Sequence changes in a designed three-helix binder for a HEPN AbiU2-like protein

The target was a HEPN AbiU2-like domain-containing protein from Pseudomonadota; the chain used may be one domain of a longer protein. HEPN domains are compact and mostly helical, and many are linked to RNA cleavage. The binder was a minibinder of 64 residues.

Target sequence: MKFQIGDMVDVQLCKALKHEFLRCQEAFEEFAIKSKIMFVRNDGDRRTAYSCYNAYVRFIHHLYEFEMGAVIRDRLDTGNIAHTLADKYILSEMHRILRNRREAIIDGSAPDWENDLSYYPSQPPSDFAEKFRKIRNKSSGHVSYERPKMNITDFYRDYHKFVYLMYFEARSWWGRQFDVFPDLDEITAF

Starting binder sequence: MSEKIFTEEELLRGLEIIKKYNPNVSSATVDELYEKVARGGADNDSLYDYVVFFIVSELWKARI

The predicted pose of the binder on its target:
Amino acid sequence: MKFQIGDMVDVQLCKALKHEFLRCQEAFEEFAIKSKIMFVRNDGDRRTAYSCYNAYVRFIHHLYEFEMGAVIRDRLDTGNIAHTLADKYILSEMHRILRNRREAIIDGSAPDWENDLSYYPSQPPSDFAEKFRKIRNKSSGHVSYERPKMNITDFYRDYHKFVYLMYFEARSWWGRQFDVFPDLDEITAF
Amino acid sequence: MSEKIFTEEELLRGLEIIKKYNPNVSSATVDELYEKVARGGADNDSLYDYVVFFIVSELWKARI
């Protein structure tokens, strides 16, 4: 269903996006806390590592769902979207983030701690959006005896930088502190 | 006020671990961040957020 910025569909979509971002942020913060315990405080065990792994899985899931909601809003259409087209939107967003960071470094407007162009490649990995979608799909809720083609560790090794840059971009727009926690309607019913 | 996940000491320790164990990050980059944090620069929220991002992104790579 086609819609316009500011109509009722867009208002409901923005509420859903805020909710999904808050879930994503909560998962990221848990991942960061458990990472700190494991490595910075050297005080973790297998249970802590399992909690860290689960927080990262939730972070990936909620970030992907948030980004899909942003794609719907960019298209102004709630209709179904083919995976290949959705992947193109996500890659385009990652490319925009990288380009903006690089341009800020080149023109001197970036903070002086963000001055290494080699950390920000000009293009994302061409398979980034596909791998992001597939790693999200891996946690479908069904128990499986088959080893998946990609596990979370491999995904972290190869793609976490880009996932985090995407999260940080989303946080700059959707993670602003509020005087009052947002009224998400369904949450206040509990 | 945002809740800070890392204290200054924890940020400095995380950077030390990355420098020691992550061969894919230049020592100059880590040293620059370390110096800024050691001088109290993480009171600036933008630097704090960047250093947390950097630590969280690079810390697990050293262990994988």
């Amino acid at each position: 269903m086609k819609f316009q910025i500011g109509d009722m569909v867009d208002v409901q979509l923005c509420k859903a996006l805020k909710h999904e971002f808050l879930r994503c942020q909560e998962a990221f913060e848990e991942f960061a806390i458990k990472s700190k315990i494991m490595f910075v405080r050297n005080d973790g065990d297998r249970r802590t590592a399992y909690s860290c792994y689960n927080a990262y899985v939730r972070f990936i899931h909620h970030l992907y769902e948030f980004e899909m909601g942003a794609v719907i809003r960019d298209r102004l259409d709630t209709g179904n979207i083919a995976h290949t087209l959705a992947d193109k939107y996500i890659l385009s967003e990652m490319h925009r983030i990288l380009r903006n960071r690089r341009e800020a470094i080149i023109d001197g407007s970036a903070p002086d701690w963000e001055n290494d162009l080699s950390y920000y490649p000009s293009q994302p990995p061409s398979d980034f959006a596909e791998k992001f979608r597939k790693i999200r799909n891996k946690s479908s809720g069904h128990v499986s005896y088959e080893r998946p083609k990609m596990n979370i560790t491999d995904f972290y090794r190869d793609y976490h930088k880009f996932v985090y840059l995407m999260y940080f971009e989303a946080r700059s727009w959707w993670g602003r502190q509020f005087d009052v926690f947002p009224d998400l309607d369904e949450i206040t019913a509990f | 006020m945002s809740e800070k996940i890392f204290t200054e000491e924890e940020l400095l320790r995380g950077l030390e671990i990355i420098k020691k164990y992550n061969p894919n990050v230049s020592s100059a980059t880590v040293d620059e961040l370390y110096e800024k944090v050691a001088r109290g620069g993480a009171d600036n929220d933008s630097l704090y957020d960047y250093v947390v991002f950097f630590i969280v992104s690079e810390l697990w790579k050293a262990r994988i």

The site lay mainly on the target's helices. One part was an apolar and aromatic surface including F28, F31, A32, I33, F39, V40, Y156, Y164, Y167 and F168. Around it stood the basic residues K36, R41, R157 and R171, and beside it a loop carrying D112, W113 and E114. The binder met this site with a loop near its start, three helices and its last residue. Helix 3 ran through the middle of the interface, helix 1 lay near target K36 and V40, and helix 2 reached toward the W113 loop.

Structures and binding effects alike were computed from modelled interfaces, not measured. Each design was built on the template, the best design so far, and replaced it only when predicted to bind better.

1. The first design carried S46A, L47F and R63F, all on helix 3. In the template, S46 only grazed target W113, L47 packed on W113, and R63 lay against target F39. As for these three changes, the binder was predicted to end up binding better, and they entered the template. A46 and F47 both packed on W113, and F63 covered F39. Contacts from binder K36 to D112 and from F53 and E58 to Y119 were lost. More apolar surface against W113 and F39 probably outweighed those losses, though the three changes were not separated.

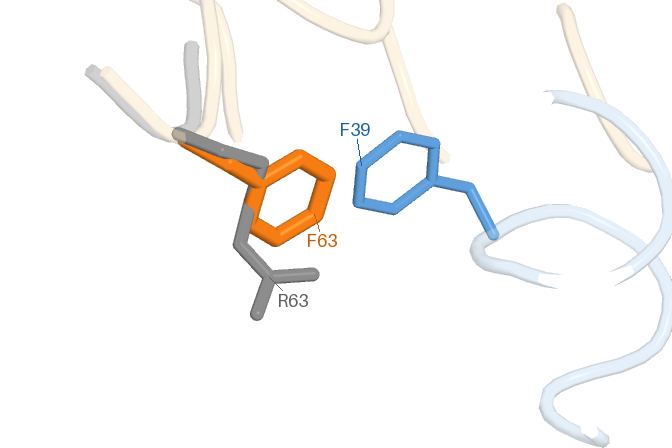
Close-up of R63F with target F39, showing the old side chain in gray, the new one in orange and the target residue in blue. These views use one predicted model apiece and draw its polar contacts as dashes; the text counts only contacts that most of the models share.

2. The next design combined G14I on helix 1 with F53H and W60F on helix 3. G14 had come only marginally near target V40. F53 sat among F28, Y164, Y167 and F168, while W60 packed on F31, S35, F39, C52 and Y156 and hydrogen-bonded to S35. With G14I, F53H and W60F, the predicted hold of the binder on the target loosened greatly, and the template stayed as it was. I14 gained packing on V40, but H53 kept only Y164, and F60 kept only F31 and Y156. A polar ring in an apolar pocket and the lost bond to S35 were likely costs, not separable here.

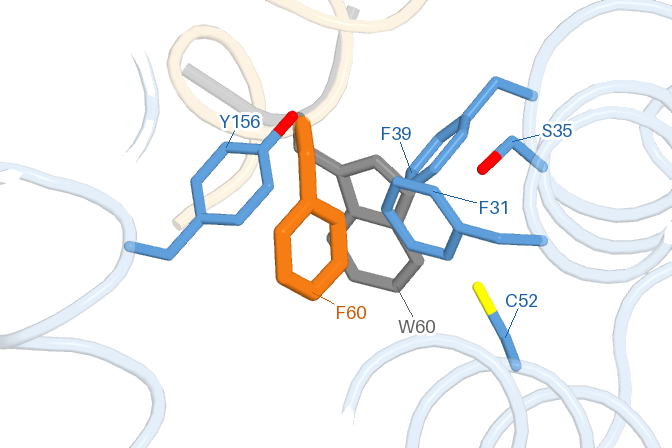
Close-up of W60F with target residues F31, S35, F39, C52 and Y156.

3. This design changed the loop residue I5 to leucine and made S57T and K61Y on helix 3. I5 had packed on target E29, A32 and I33, its backbone bonded to K36. The backbone of S57 had bonded to Y156, which K61 merely approached. Annotation for I5L, S57T and K61Y: predicted affinity-enhancing, so all three were carried forward. L5 kept E29, I33 and the backbone bond but gave up A32. T57 packed on and hydrogen-bonded to H160, and Y61 packed on Y156 and R157, its side chain bonding to the backbone of Y156. The larger aromatic side chain at 61 plausibly helped, but no change was tested alone.

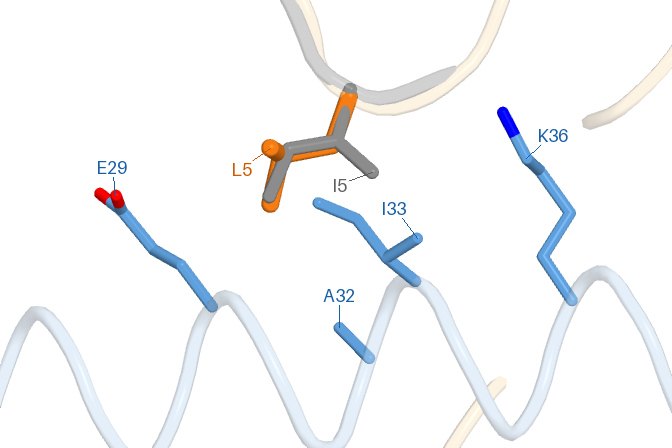
Close-up of I5L with target residues E29, A32, I33 and K36.

4. Here the changes were L5A in the loop, I17V on helix 1 and K36R on helix 2. L5 had packed on target E29 and I33, I17 had lain at the fringe of F39 and V40, and binder K36 had packed on W113. As for this trio, the binder was predicted to end up binding worse, and the template was kept. A5 held I33 and its backbone bond to target K36 but lost E29; V17 stayed peripheral, and R36 only skimmed D112 and W113. Alanine's smaller side chain may have left the loop less well packed, although the other changes could have contributed.

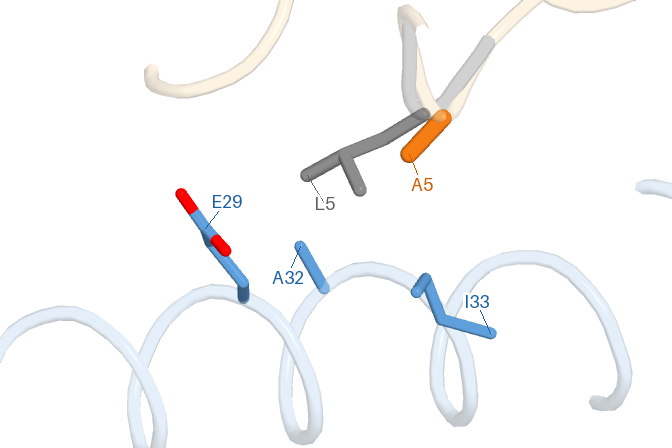
Close-up of L5A with target residues E29, A32 and I33.

5. I17Y on helix 1, E58V on helix 3 and I64Y at the chain's end came next. I17 had been peripheral, E58 had hydrogen-bonded to target Y119, and I64 had packed on T153, Y156 and R157, with a backbone bond to R157. With I17Y, E58V and I64Y, the predicted hold of the binder loosened greatly; the template did not change. Y17 now packed on F39, but V58 had no steady contact and Y64 retained only T153. The whole binder also shifted. Valine cannot replace glutamate's hydrogen bond, which may be part of the loss.

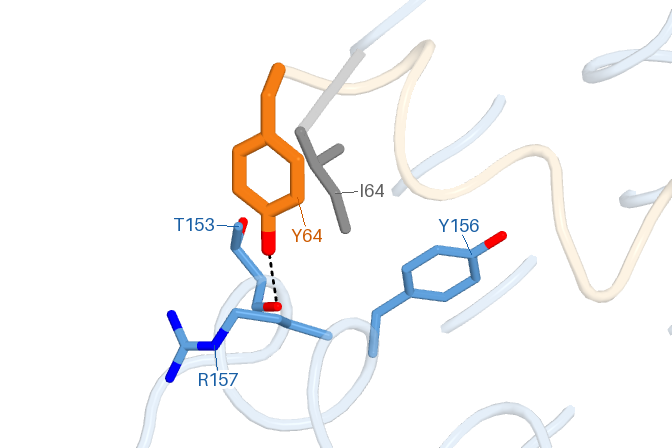
Close-up of I64Y with target residues T153, Y156 and R157.

6. This design paired E10A on helix 1 with L59I on helix 3. E10 had formed a salt bridge with target K36 and packed on K36 and V40; L59 had packed on F39. Annotation for E10A and L59I: predicted strongly affinity-reducing, and the template stood. A10 touched only K36, while I59 still covered F39. The binder shifted, F53 lost F28 and Y167, and T57 lost its bond to H160. Removing a negative charge from beside a lysine was a plausible cause, though L59I was not ruled out.

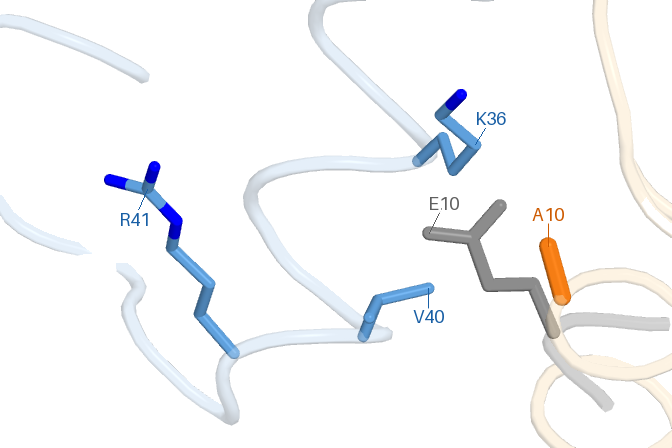
Close-up of E10A with target residues K36, V40 and R41.

7. E10F on helix 1 was joined by F63H on helix 3. As before, E10 had paired with target K36 and packed on V40, and F63 had lain on F39. As for E10F and F63H, the binder was predicted to end up binding far worse, so neither was kept. The modelled placement was too uncertain for new contacts to be read. Phenylalanine, like alanine, lacks the charge to pair with K36, which may have mattered; the share due to F63H is unknown.

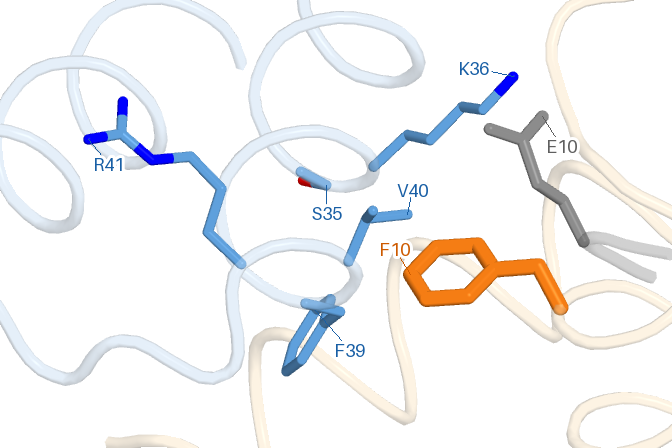
Close-up of E10F with target residues S35, K36, F39, V40 and R41.

8. The changes here were R13A on helix 1 and T57K and F63L on helix 3. R13 had packed on target V40, T57 had packed on and bonded to H160, and F63 had covered F39. With R13A, T57K and F63L, the predicted hold of the binder loosened greatly, leaving the template unchanged. A13 scarcely reached V40, and L63 remained on F39. K57 packed on H160 and Y164, with a side-chain bond to Y119 and a backbone bond to Y156, but E58 lost its own bond to Y119. With contacts both gained and lost, the interface does not clearly explain so large a drop.

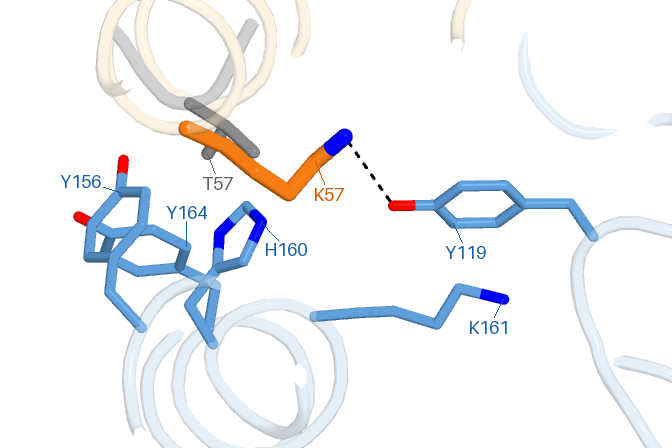
Close-up of T57K with target residues Y119, Y156, H160, K161 and Y164.

9. E10S on helix 1 was combined with F47Y on helix 3. E10 had its salt bridge to target K36 and its packing on V40, while F47 packed on W113. Annotation for E10S and F47Y: predicted strongly affinity-reducing; the template was retained. No dependable placement emerged, so the fate of either contact is unclear. Serine is polar but uncharged, and losing the ionic pair with K36 may again have contributed, alongside any effect of F47Y.

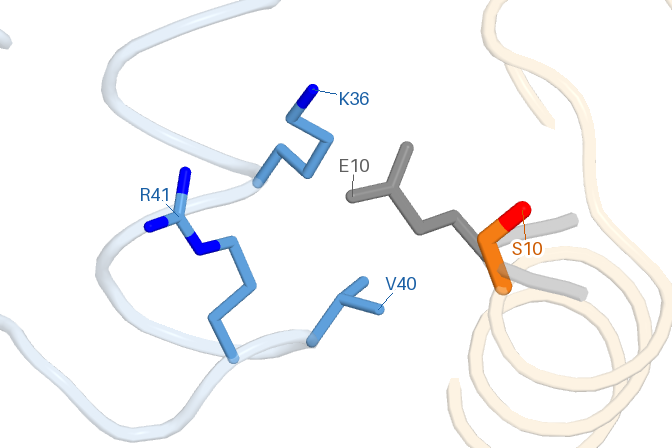
Close-up of E10S, with the variant laid onto the earlier design's pose, and target residues K36, V40 and R41.

10. Three helix 3 changes, Y50D, W60F and Y61R, were made together. Y50 had packed on target W113 and E114. W60 had its broad packing and its bond to S35, and Y61 had packed on Y156 and R157 while bonding to the backbone of Y156. As for this set, the binder was predicted to end up binding far worse, and the template remained. D50 bonded to W113 and packed on F168 but sat near E114. F60 lost S35 and C52, and R61 kept only its packing on Y156. Like charges at D50 and E114 probably hurt, as one of several possible causes.

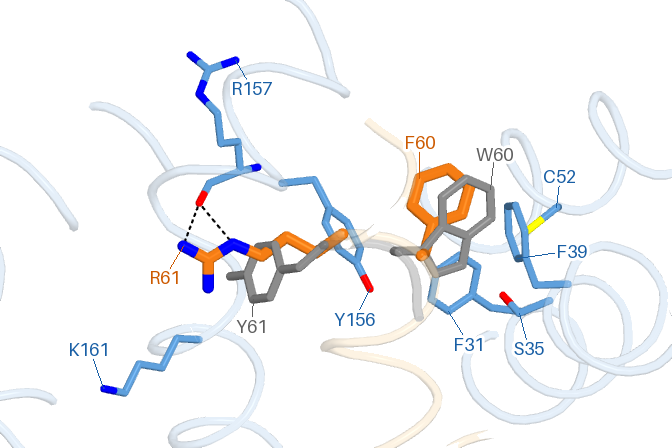
Close-up of W60F and Y61R with target residues F31, S35, F39, C52, Y156, R157 and K161.

11. R13S on helix 1, K36E on helix 2 and L59F on helix 3 followed. R13 had packed on target V40, binder K36 on W113 and L59 on F39. With R13S, K36E and L59F, the predicted hold of the binder loosened, and the template was not replaced. S13 barely met V40, and E36 found no steady partner. F59 covered both F39 and V40, but F53 lost F28 and Y167. The earlier K36R had also given up the packing on W113, so that loss may be a shared weakness, though never an isolated one.

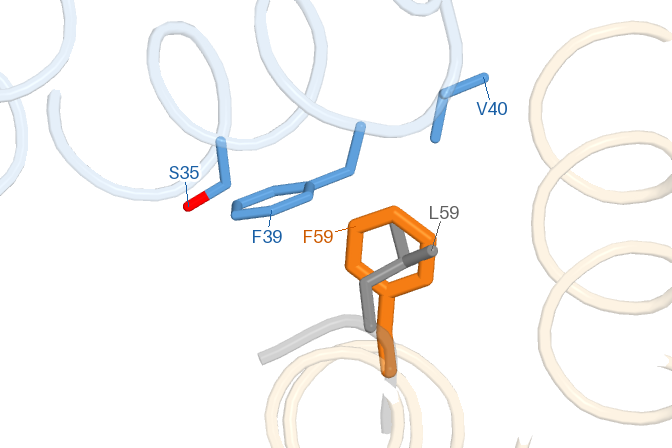
Close-up of L59F with target residues S35, F39 and V40.

12. This design held I17V on helix 1 and F53Y on helix 3. I17 had been marginal to target F39 and V40, and F53 had packed on F28, Y164, Y167 and F168. Annotation for I17V and F53Y: predicted affinity-neutral, and the template was kept. V17 remained marginal. Y53 kept steady packing only on Y164, and E58 lost its bond to Y119. The contacts alone would have suggested a loss; the similar size and aromatic character of tyrosine and phenylalanine may have limited the cost.

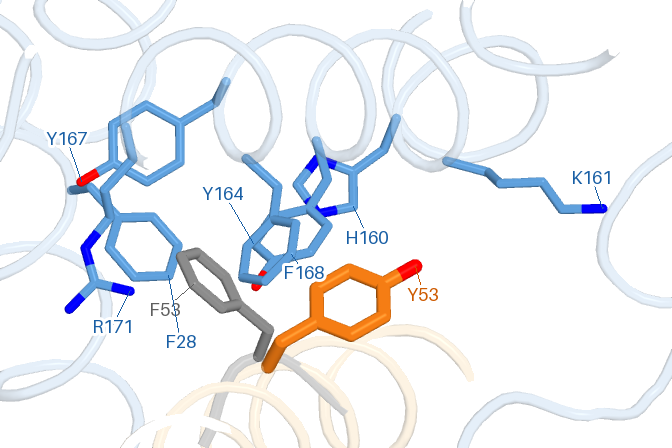
Close-up of F53Y with target residues F28, H160, K161, Y164, Y167, F168 and R171.

13. G14K on helix 1 was made with V56S and F63V on helix 3. G14 had only neared target V40, V56 had packed on F31 and A32, and F63 on F39. As for G14K, V56S and F63V, the binder was predicted to end up binding far worse, so the template stayed in place. K14 made only glancing contact with S35 and K36, and V63 still met F39. S56 bonded to H160, and through its backbone to Y156, but left F31 and A32. The binder also shifted. Exchanging an apolar side chain for a polar one at 56 was a likely contributor, not a proven one.

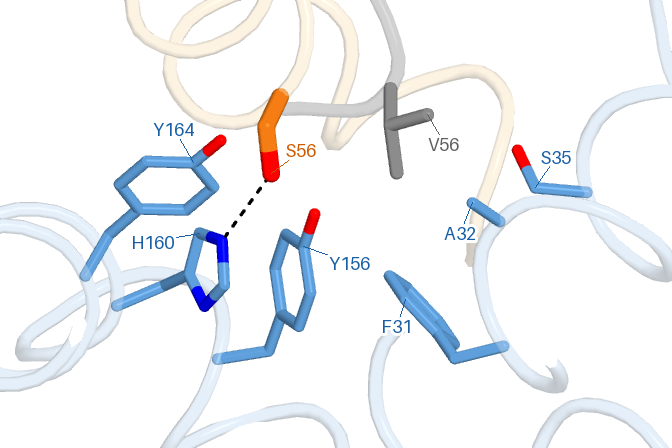
Close-up of V56S with target residues F31, A32, S35, Y156, H160 and Y164.

14. E32D on helix 2 and F53I on helix 3 were the next changes. E32 had no steady target contact, whereas F53 filled the pocket formed by F28, Y164, Y167 and F168. With E32D and F53I, the predicted hold of the binder on the target tightened, and both changes joined the template. I53 kept all four pocket contacts, and D32 only brushed D112, W113 and N115. Binder K36 gained packing on D112, and Y50 a bond to Y120. Isoleucine's apolar side chain suited the pocket, but the contacts do not show why it should surpass phenylalanine, nor what E32D added.

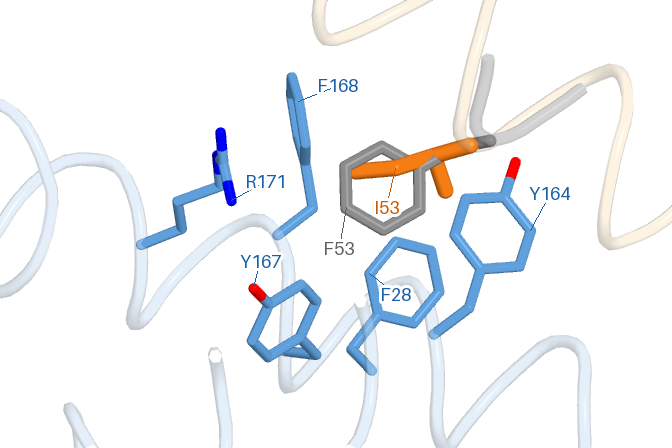
Close-up of F53I with target residues F28, Y164, Y167, F168 and R171.

15. E10K on helix 1 was paired with F63M on helix 3. In the new template, E10 formed salt bridges with both K36 and R41 of the target and packed on V40, while F63 covered F39. Annotation for E10K and F63M: predicted strongly affinity-reducing, with no change to the template. The modelled placement was not reliable enough to assign contacts. Lysine would set a positive charge toward two basic residues, a likely source of repulsion, although F63M may also have had a part.

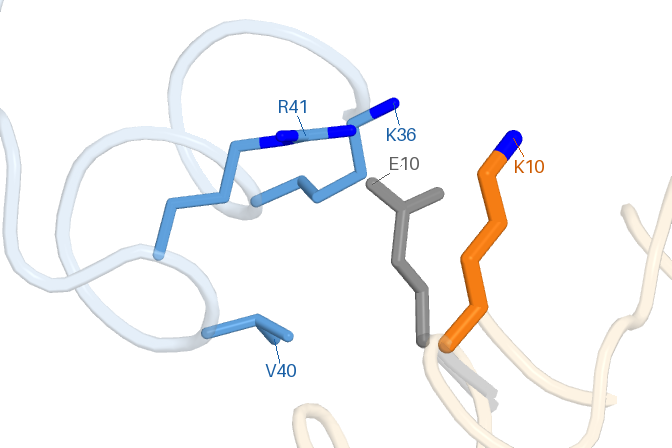
Close-up of E10K, with the variant laid onto the earlier design's pose, and target residues K36, V40 and R41.

16. S2E and F6P, both in the first loop, were combined with F63W on helix 3. S2 had lain at the edge of target R176, F6 had packed on K36, and F63 on F39. As for S2E, F6P and F63W, the binder was predicted to end up binding far worse, and the template was left alone. Its position on the target could not be settled with confidence. Proline restricts the backbone and lacks the aromatic ring that had covered K36, which offers one possible reason; the bulk of W63 offers another.

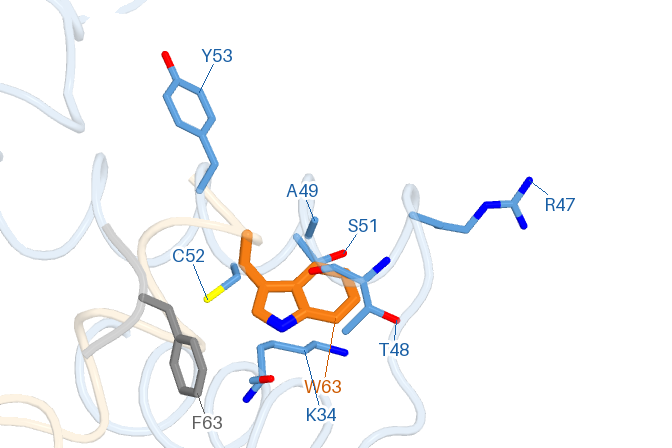
Close-up of F63W, with the variant laid onto the earlier design's pose, and target residues K34, R47, T48, A49, S51, C52 and Y53.

17. The last design brought K36F on helix 2 and D45L and E58I on helix 3. Binder K36 had packed on target D112 and W113, D45 had no steady contact, and E58 had packed on and bonded to Y119. With K36F, D45L and E58I, the predicted hold of the binder loosened greatly, and the template stood. No trustworthy arrangement was available from which to read new contacts. Isoleucine, like the earlier valine, cannot make glutamate's hydrogen bond to Y119, a possible but unisolated cause.

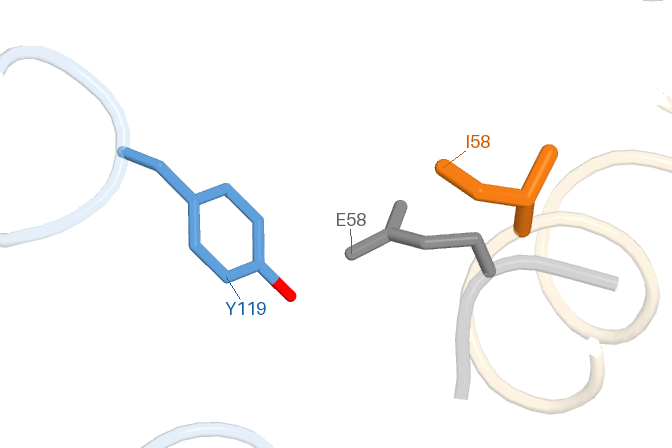
Close-up of E58I with target residue Y119.

The best design overall was therefore the fourteenth. It differed from the start by I5L, E32D, S46A, L47F, F53I, S57T, K61Y and R63F, and was predicted to bind far better than the starting binder, through a confidently modelled interface.

Final binder sequence: MSEKLFTEEELLRGLEIIKKYNPNVSSATVDDLYEKVARGGADNDAFYDYVVIFIVTELWYAFI

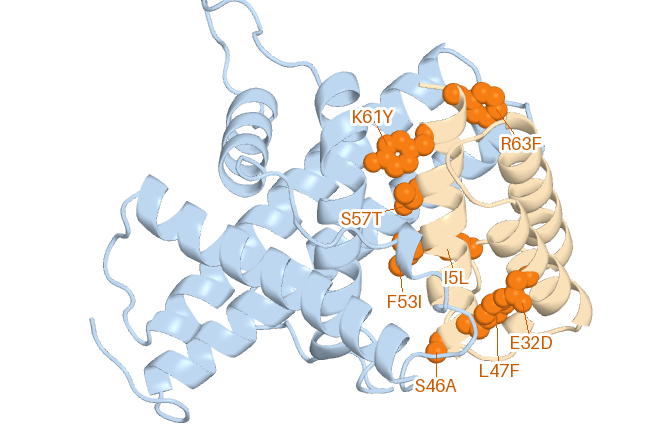
The whole final complex, with the target in pale blue, the binder in pale orange and the side chains that differ from the start as orange spheres.

Taken together, the predictions favored an apolar and aromatic helix 3 with a few well-placed polar groups. Position 53 faced the pocket of F28, Y164, Y167 and F168: isoleucine was favored, tyrosine was tolerated in place of phenylalanine, and histidine appeared only in a much weaker design. W60 was best left as tryptophan, which packed broadly and bonded to S35; both designs with phenylalanine there fell far behind. At 63, phenylalanine over F39 was favored, and histidine, leucine, valine, methionine and tryptophan all occurred in far weaker designs, always with other changes. Alanine at 46 and phenylalanine at 47 suited W113, and tyrosine at 61 suited Y156 and R157.

The charged positions needed equal care. Glutamate at 10 matched the target's K36 and R41, and every design that replaced it, whether with alanine, phenylalanine, serine or lysine, was predicted far worse. Glutamate at 58 served Y119, and lysine at 36 lay against D112 and W113; no replacement tried at either position appeared in an improved design. The predictions advised against an acidic residue at 50, near E114, and against a polar one at 56, beside F31 and A32. In the first loop they favored leucine over alanine at 5 and gave no support to proline at 6. Because these changes were made in groups, the lessons describe patterns rather than the proven effect of any single residue.